# Reading a Minibinder Interface Through Its Substitutions

The target is a ParB/Sulfiredoxin domain-containing protein from Bellilinea, and the sequence used here may be just one domain of it.

Target sequence: MLDFQNPFQDSFSGYHGRGNPHHVDSFKQALKLFEHARFSAAFYRLKNALRRRLGRLVDLNRLPASRVSNRHYGGIRAVLIDQIHGTLGRSEDFDDQFHPLDERSRDRWVAIAMLRFQGQPLDAVKLIQVGDHYFVEDGHHRISVARALGQAVVDAEVTVWEVNGGLPWQPQTARGETSAAVPEGSHTRLLGA

The starting binder has 63 residues and two helices: DLIDEIERLLDELRDTMLGYWDEADRVEEHGPTEESDAILRYYIRKRIEISSEIIRLGREKRA

The site is a helical stretch of the target. F39, F43, L46 and L50 form a hydrophobic strip, with K47 and R51 toward one end and K28, K32, E35 and H36 toward the other. The binder lays its first helix along this strip.

Every structure and outcome here is computed, with the predicted interface judged by calculation and nothing measured. Each variant substitutes binder residues in the running best, which begins as the starting design.

## 1. R14M, I54V and R62H

In simulations of the complex, this variant is predicted to bind less favorably than the running best. Binder R14 lies against target F39, S40 and F43. Methionine keeps those contacts and removes a positive charge close to target K47, which might seem helpful, but the pose shifts. Positions 54 and 62, on the second helix, have no steady target contact before or after. The contacts leave the loss unexplained.

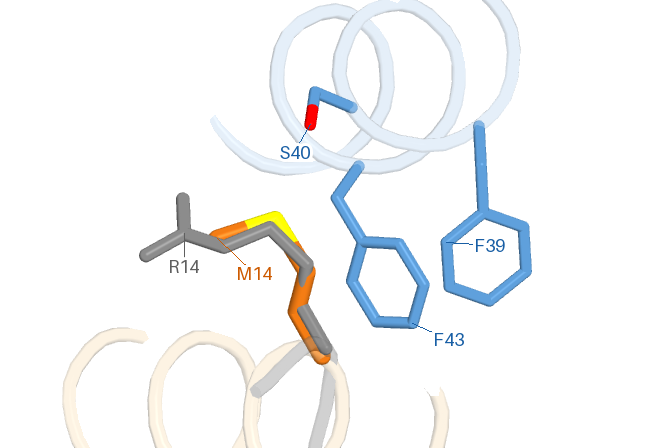
R14M beside target F39, S40 and F43, with the old side chain in gray, the new one in orange and target residues in blue. In every panel, a dashed line is a polar contact in that particular model; a bond that most other predictions lack is treated as absent in the text.

## 2. G58L

Introduced into this binder, G58L is predicted to improve binding. Neither residue makes steady contact with the target from this spot on the second helix. The pose shifts, and binder E29 even loses its salt bridge to target K28. Leucine favors a helix much more than glycine does, so the gain may come from a steadier fold. G58L is carried forward.

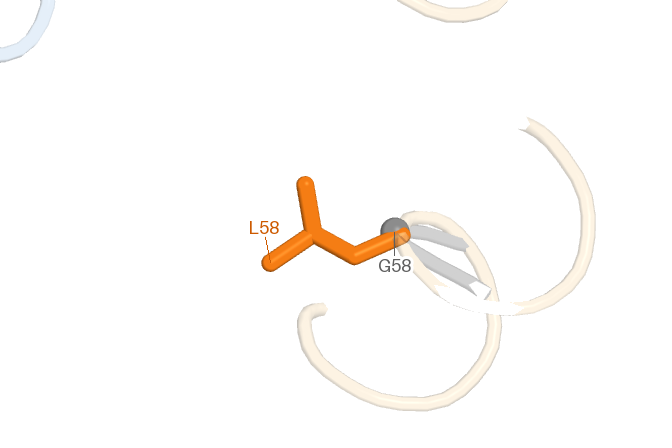
G58L, with the old binder laid onto the new pose and no target residue close enough to draw.

## 3. E7Q, L13F and R14V

These substitutions are predicted to weaken binding sharply. Binder E7 rests against target K47 and R51, forming a salt bridge with R51, while L13 and R14 both touch target F43. The variant cannot be placed on the target with confidence. Glutamine removes a complementary charge, phenylalanine adds bulk and valine shortens the reach, and any of these could contribute.

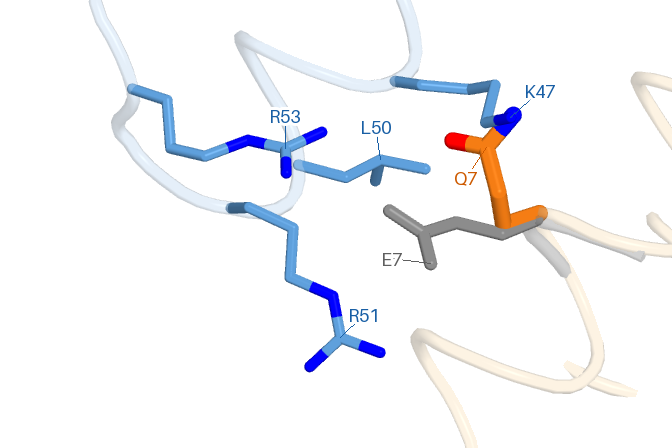
E7Q laid onto the earlier pose, near target K47, L50, R51 and R53.

## 4. L2A, R14K and M17L

In this variant, the modelled interaction with the target is weaker than in the running best. Binder position 2 has no steady contact either way. K14 still meets target F39, S40 and F43, and L17 touches F39 and F43 as methionine did, though the pose shifts. Preserving charge and hydrophobicity is not enough here, perhaps because exact side-chain shape matters.

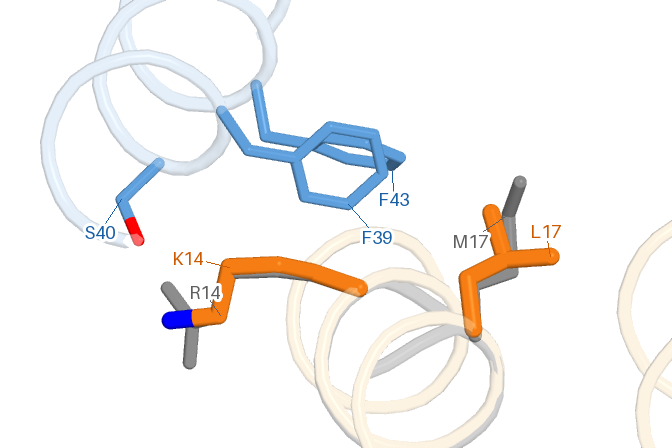
R14K and M17L beside target F39, S40 and F43, with the old binder laid onto the new pose.

## 5. R62A

As for predicted binding, the R62A variant is essentially unchanged. Position 62 sits at the end of the binder's second helix, where neither side chain steadily touches the target. The arginine appears dispensable, and the running best stays as it is.

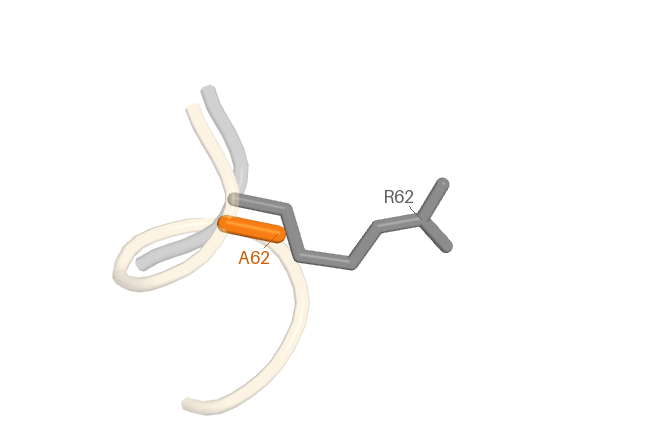
R62A, with the old binder laid onto the new pose and no target residue within drawing range.

## 6. D1W, D4M and L10D

In simulations, this variant is expected to bind far less favorably than the running best. Binder position 1 has no steady contact as either residue, and M4 loses the salt bridge that D4 made with target R51. L10 had nestled against target F43, L46 and K47, but the binder now adopts a different pose, with D10 pairing with target R116. A carboxylate probably suits the hydrophobic strip poorly, although its effect is not isolated.

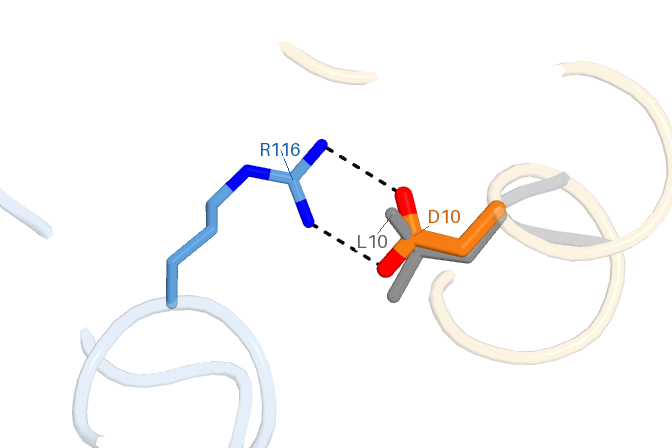
L10D and target R116, with the old binder laid onto the new pose.

## 7. W21R

Placed in this binder, W21R has little effect on predicted binding. Tryptophan covers target E35, H36 and F39, whereas arginine only grazes E35 and F39. The pose shifts, and binder D25 loses the salt bridge it makes to target K32 in the running best. The large ring seems to contribute less than its contacts suggest. W21 stays.

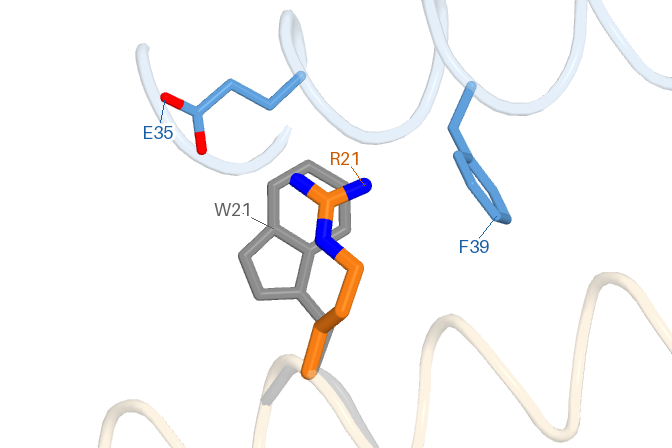
W21R near target E35 and F39, with the old binder laid onto the new pose.

## 8. L2W

L2W leaves computed binding about the same. Like leucine, tryptophan finds no steady target contact at the start of the first helix. Neighboring binder D1 gains a salt bridge with target R51, but this brings no clear benefit, and the substitution is not kept.

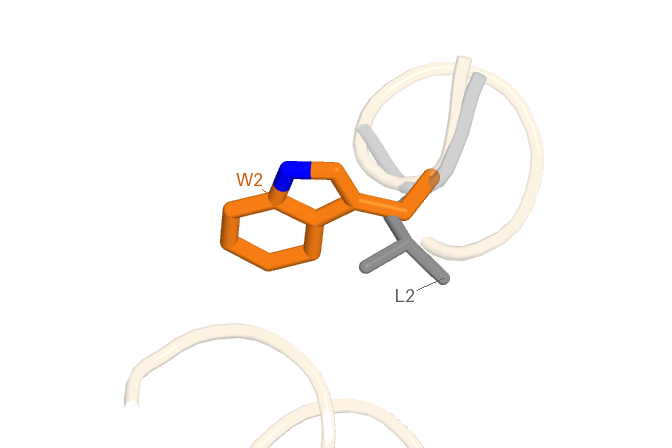
L2W, with the old binder laid onto the new pose and no target residue near enough to show.

## 9. E7K, L13A and W21F

With these substitutions, the predicted association is far weaker than in the running best. No reliable pose emerges. Lysine puts a positive charge where binder E7 faced target K47 and R51, so repulsion is a plausible cause. Alanine also removes most of the side chain that touched target F43, and phenylalanine shrinks the ring that covered target E35, H36 and F39.

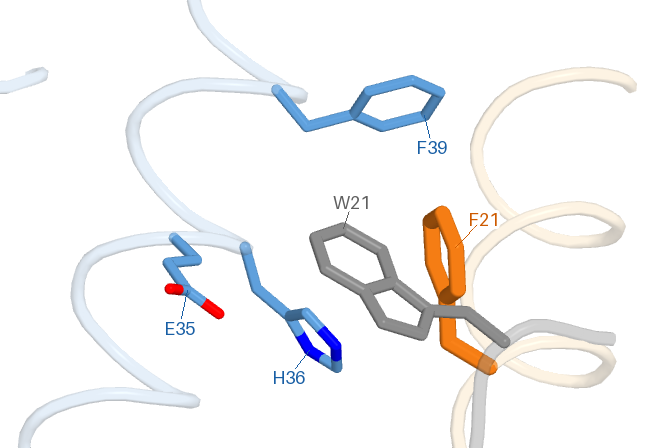
W21F laid onto the earlier pose, beside target E35, H36 and F39.

## 10. D11R, L18I and D25V

Predicted binding is severely impaired in this variant. Binder D11 and D25 had formed salt bridges with target K47 and K32, respectively, and L18 had leaned on target H36 and F39. The model now finds no convincing placement. Reversing one charge and erasing another likely spoils the match to the target's lysines, while isoleucine's branching near the backbone may also alter the fit.

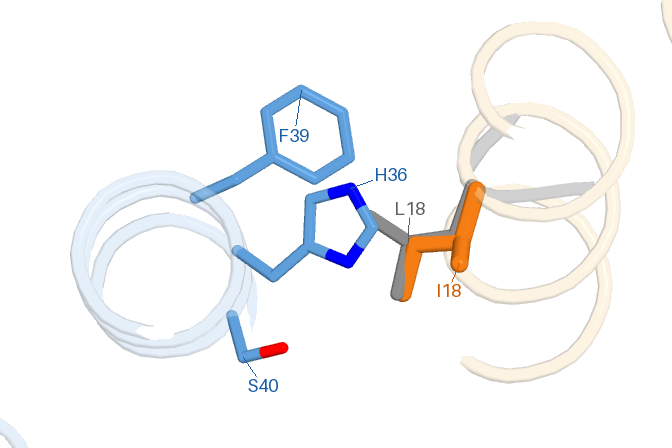
L18I laid onto the earlier pose, near target H36, F39 and S40.

## 11. I6E, M17E and L18F

The simulated complex is much less favorable for this variant than for the running best. Binder I6 had touched target L50, M17 had touched F39 and F43, and L18 had touched H36 and F39. The variant's position on the target is uncertain. Glutamates facing the hydrophobic strip are probably costly to bury, even with positive residues nearby, and the larger F18 could add crowding.

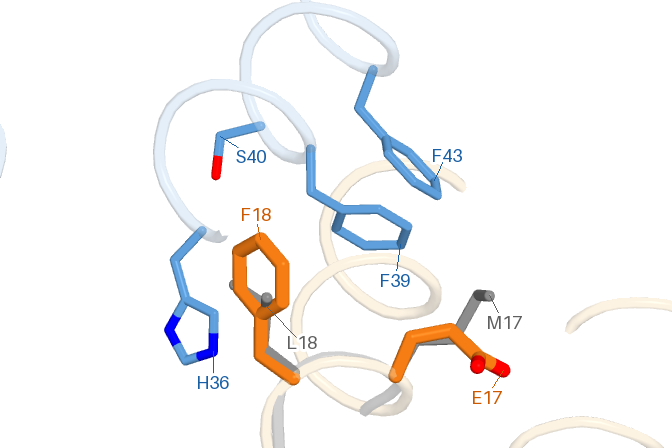
L18F and M17E laid onto the earlier pose, beside target H36, F39, S40 and F43.

## 12. R14L

On its own, R14L is predicted to impair binding. Leucine still touches target F39, S40 and F43, but the pose shifts. Binder D11 stops packing against target K47, L18 comes away from target F39, and D22 loses its hydrogen bond to target H36. This suggests that arginine helps seat the whole helix in a way a hydrophobic replacement does not.

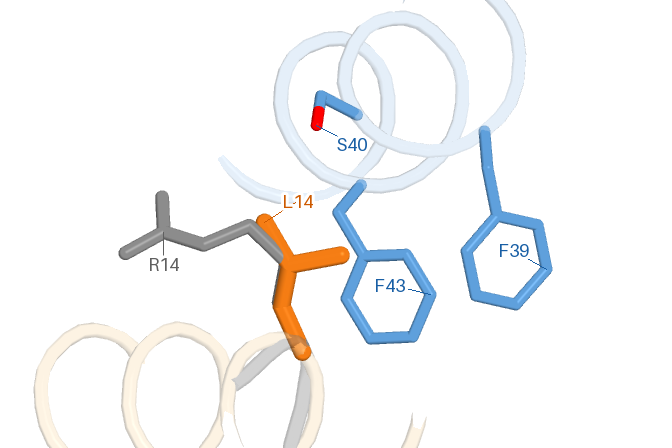
R14L beside target F39, S40 and F43, with the old binder laid onto the new pose.

## 13. D4W, E7D and L10W

Together, these substitutions greatly weaken computed binding. The prediction does not settle on a trustworthy pose. Tryptophan cannot replace binder D4's salt bridge to target R51, and aspartate keeps E7's charge but has less reach toward that same arginine. W10 may be too large for leucine's place against target F43, L46 and K47. Their separate effects are unknown.

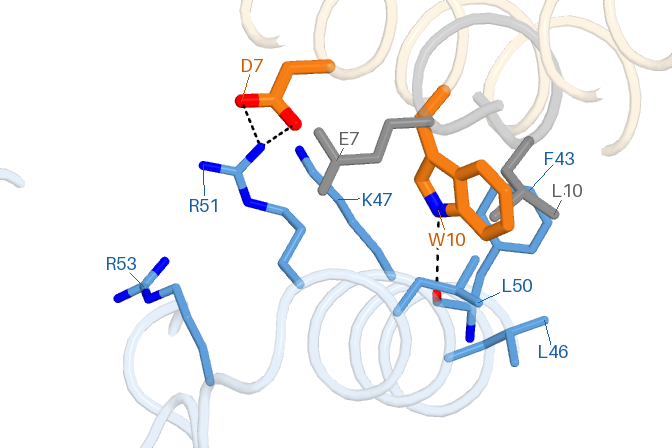
L10W and E7D among target F43, L46, K47, L50, R51 and R53.

## 14. W21F

In the W21F variant, the predicted interaction is about as strong as in the running best. The pose shifts, and the smaller ring keeps target F39 while giving up E35 and H36. Position 21 again looks tolerant, which points to E7K, L13A or the combination as the trouble in variant 9. The running best keeps its tryptophan.

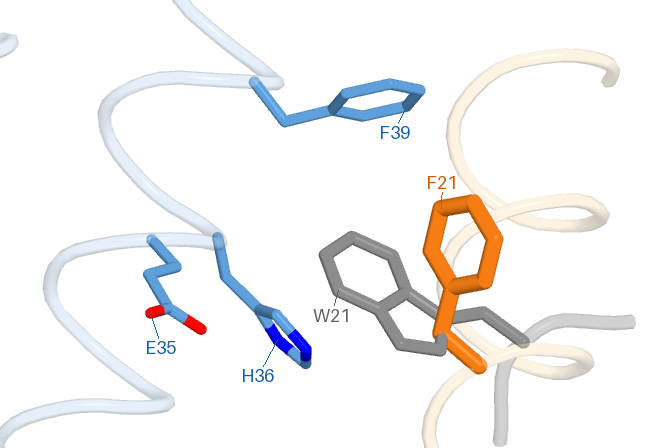
W21F beside target E35, H36 and F39.

## 15. H30E, I44T and K61L

In terms of modelled binding, this variant is improved. Binder position 30 is on the first helix, 44 and 61 are on the second, and none has steady target contact before or after. Contacts therefore do not explain the gain. The binder becomes more negative, which might suit this positively charged site, but no substitution can be credited individually. All three are carried forward.

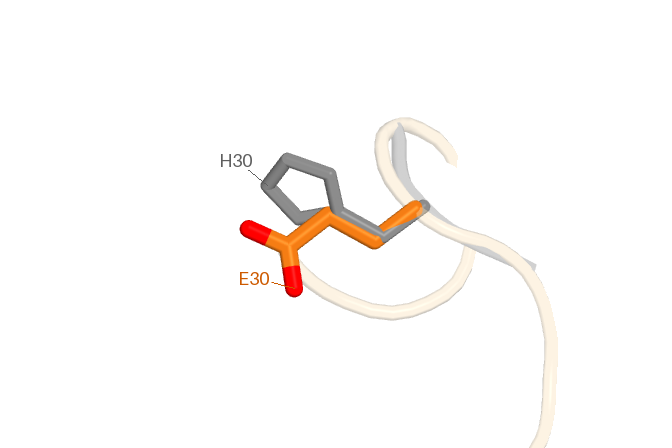
H30E, with the old binder laid onto the new pose and no target residue close enough to appear.

## 16. R14A

In simulations with the target, the R14A variant is predicted to bind far less favorably than the running best. Arginine spans target F39, S40 and F43, while alanine reaches only F43. The lost coverage probably matters, since arginine's long chain and flat guanidinium group can both lie against aromatic rings. Length alone may not suffice, as the methionine and lysine variants also fell short, albeit with other substitutions present.

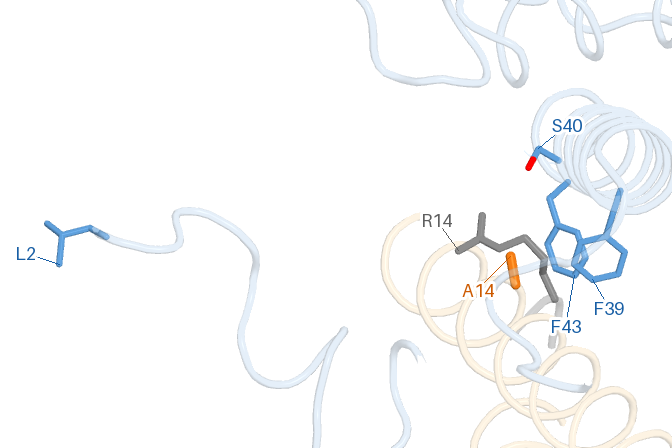
R14A with the target's L2, F39, S40 and F43.

## 17. L10I, M17Q and L58P

Introduced together, these substitutions are predicted to impair binding substantially. Binder I10 retains leucine's contacts with target F43, L46 and K47, and Q17 still meets target F39, though with a more polar side chain. L58, which brushes target L50 in the running best, gives way to a proline with no steady contact. The pose shifts, binder R14 approaches the like-charged target K47, and binder D22 loses its salt bridge to target K32. Proline may disrupt the second helix, but the other substitutions could share responsibility.

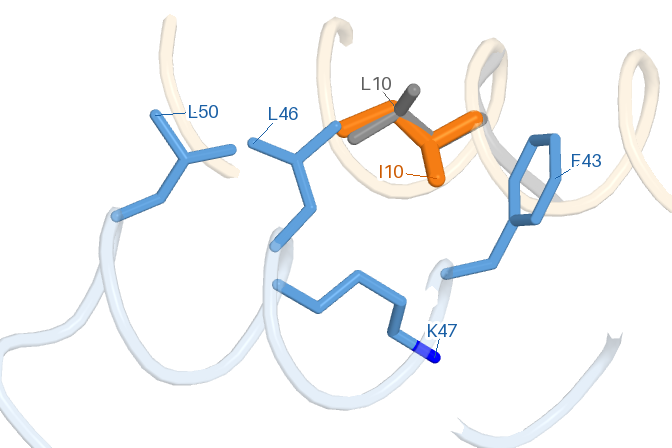
L10I beside target F43, L46, K47 and L50, with the old binder laid onto the new pose.

## What this target wants

The best design overall is variant 15, which carries H30E, I44T, G58L and K61L. It is predicted to bind far better than the starting design, with a confidently modelled interface.

Final sequence: DLIDEIERLLDELRDTMLGYWDEADRVEEEGPTEESDAILRYYTRKRIEISSEIIRLLRELRA

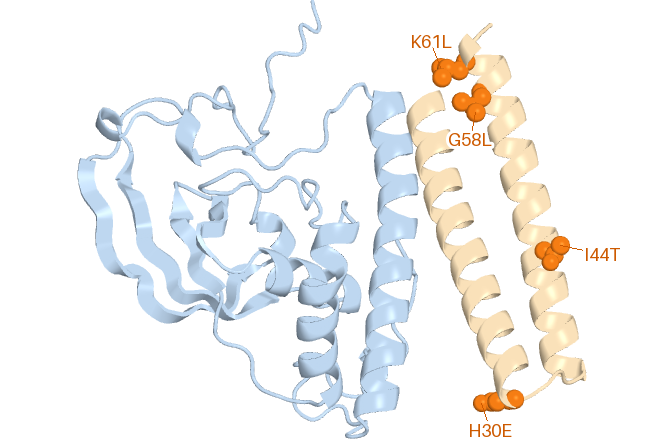
The final complex, with the target in pale blue, the binder in pale orange and side chains that differ from the start as orange spheres.

The predictions favor a helix with hydrophobic side chains at binder positions 6, 10, 13, 17 and 18, covering target F39, F43, L46 and L50. Arginine is preferred at binder position 14, where both leucine and alanine lower predicted binding on their own. Position 21 is more forgiving, accepting tryptophan, phenylalanine or arginine.

Acidic binder residues complement the surrounding positive charges. D4 pairs with target R51, E7 with R51 and R53, D11 with K47, D22 and D25 with K32, and E29 with K28.

The models argue against putting acids on the hydrophobic strip, reversing the charges facing target K47 and R51, or placing bulky rings in the middle of the interface, though that evidence comes from combined substitutions. The predicted gains arise outside the main contact surface, so they favor keeping that surface intact and tuning the supporting structure, with leucine preferred over glycine at binder position 58 and proline there probably best avoided.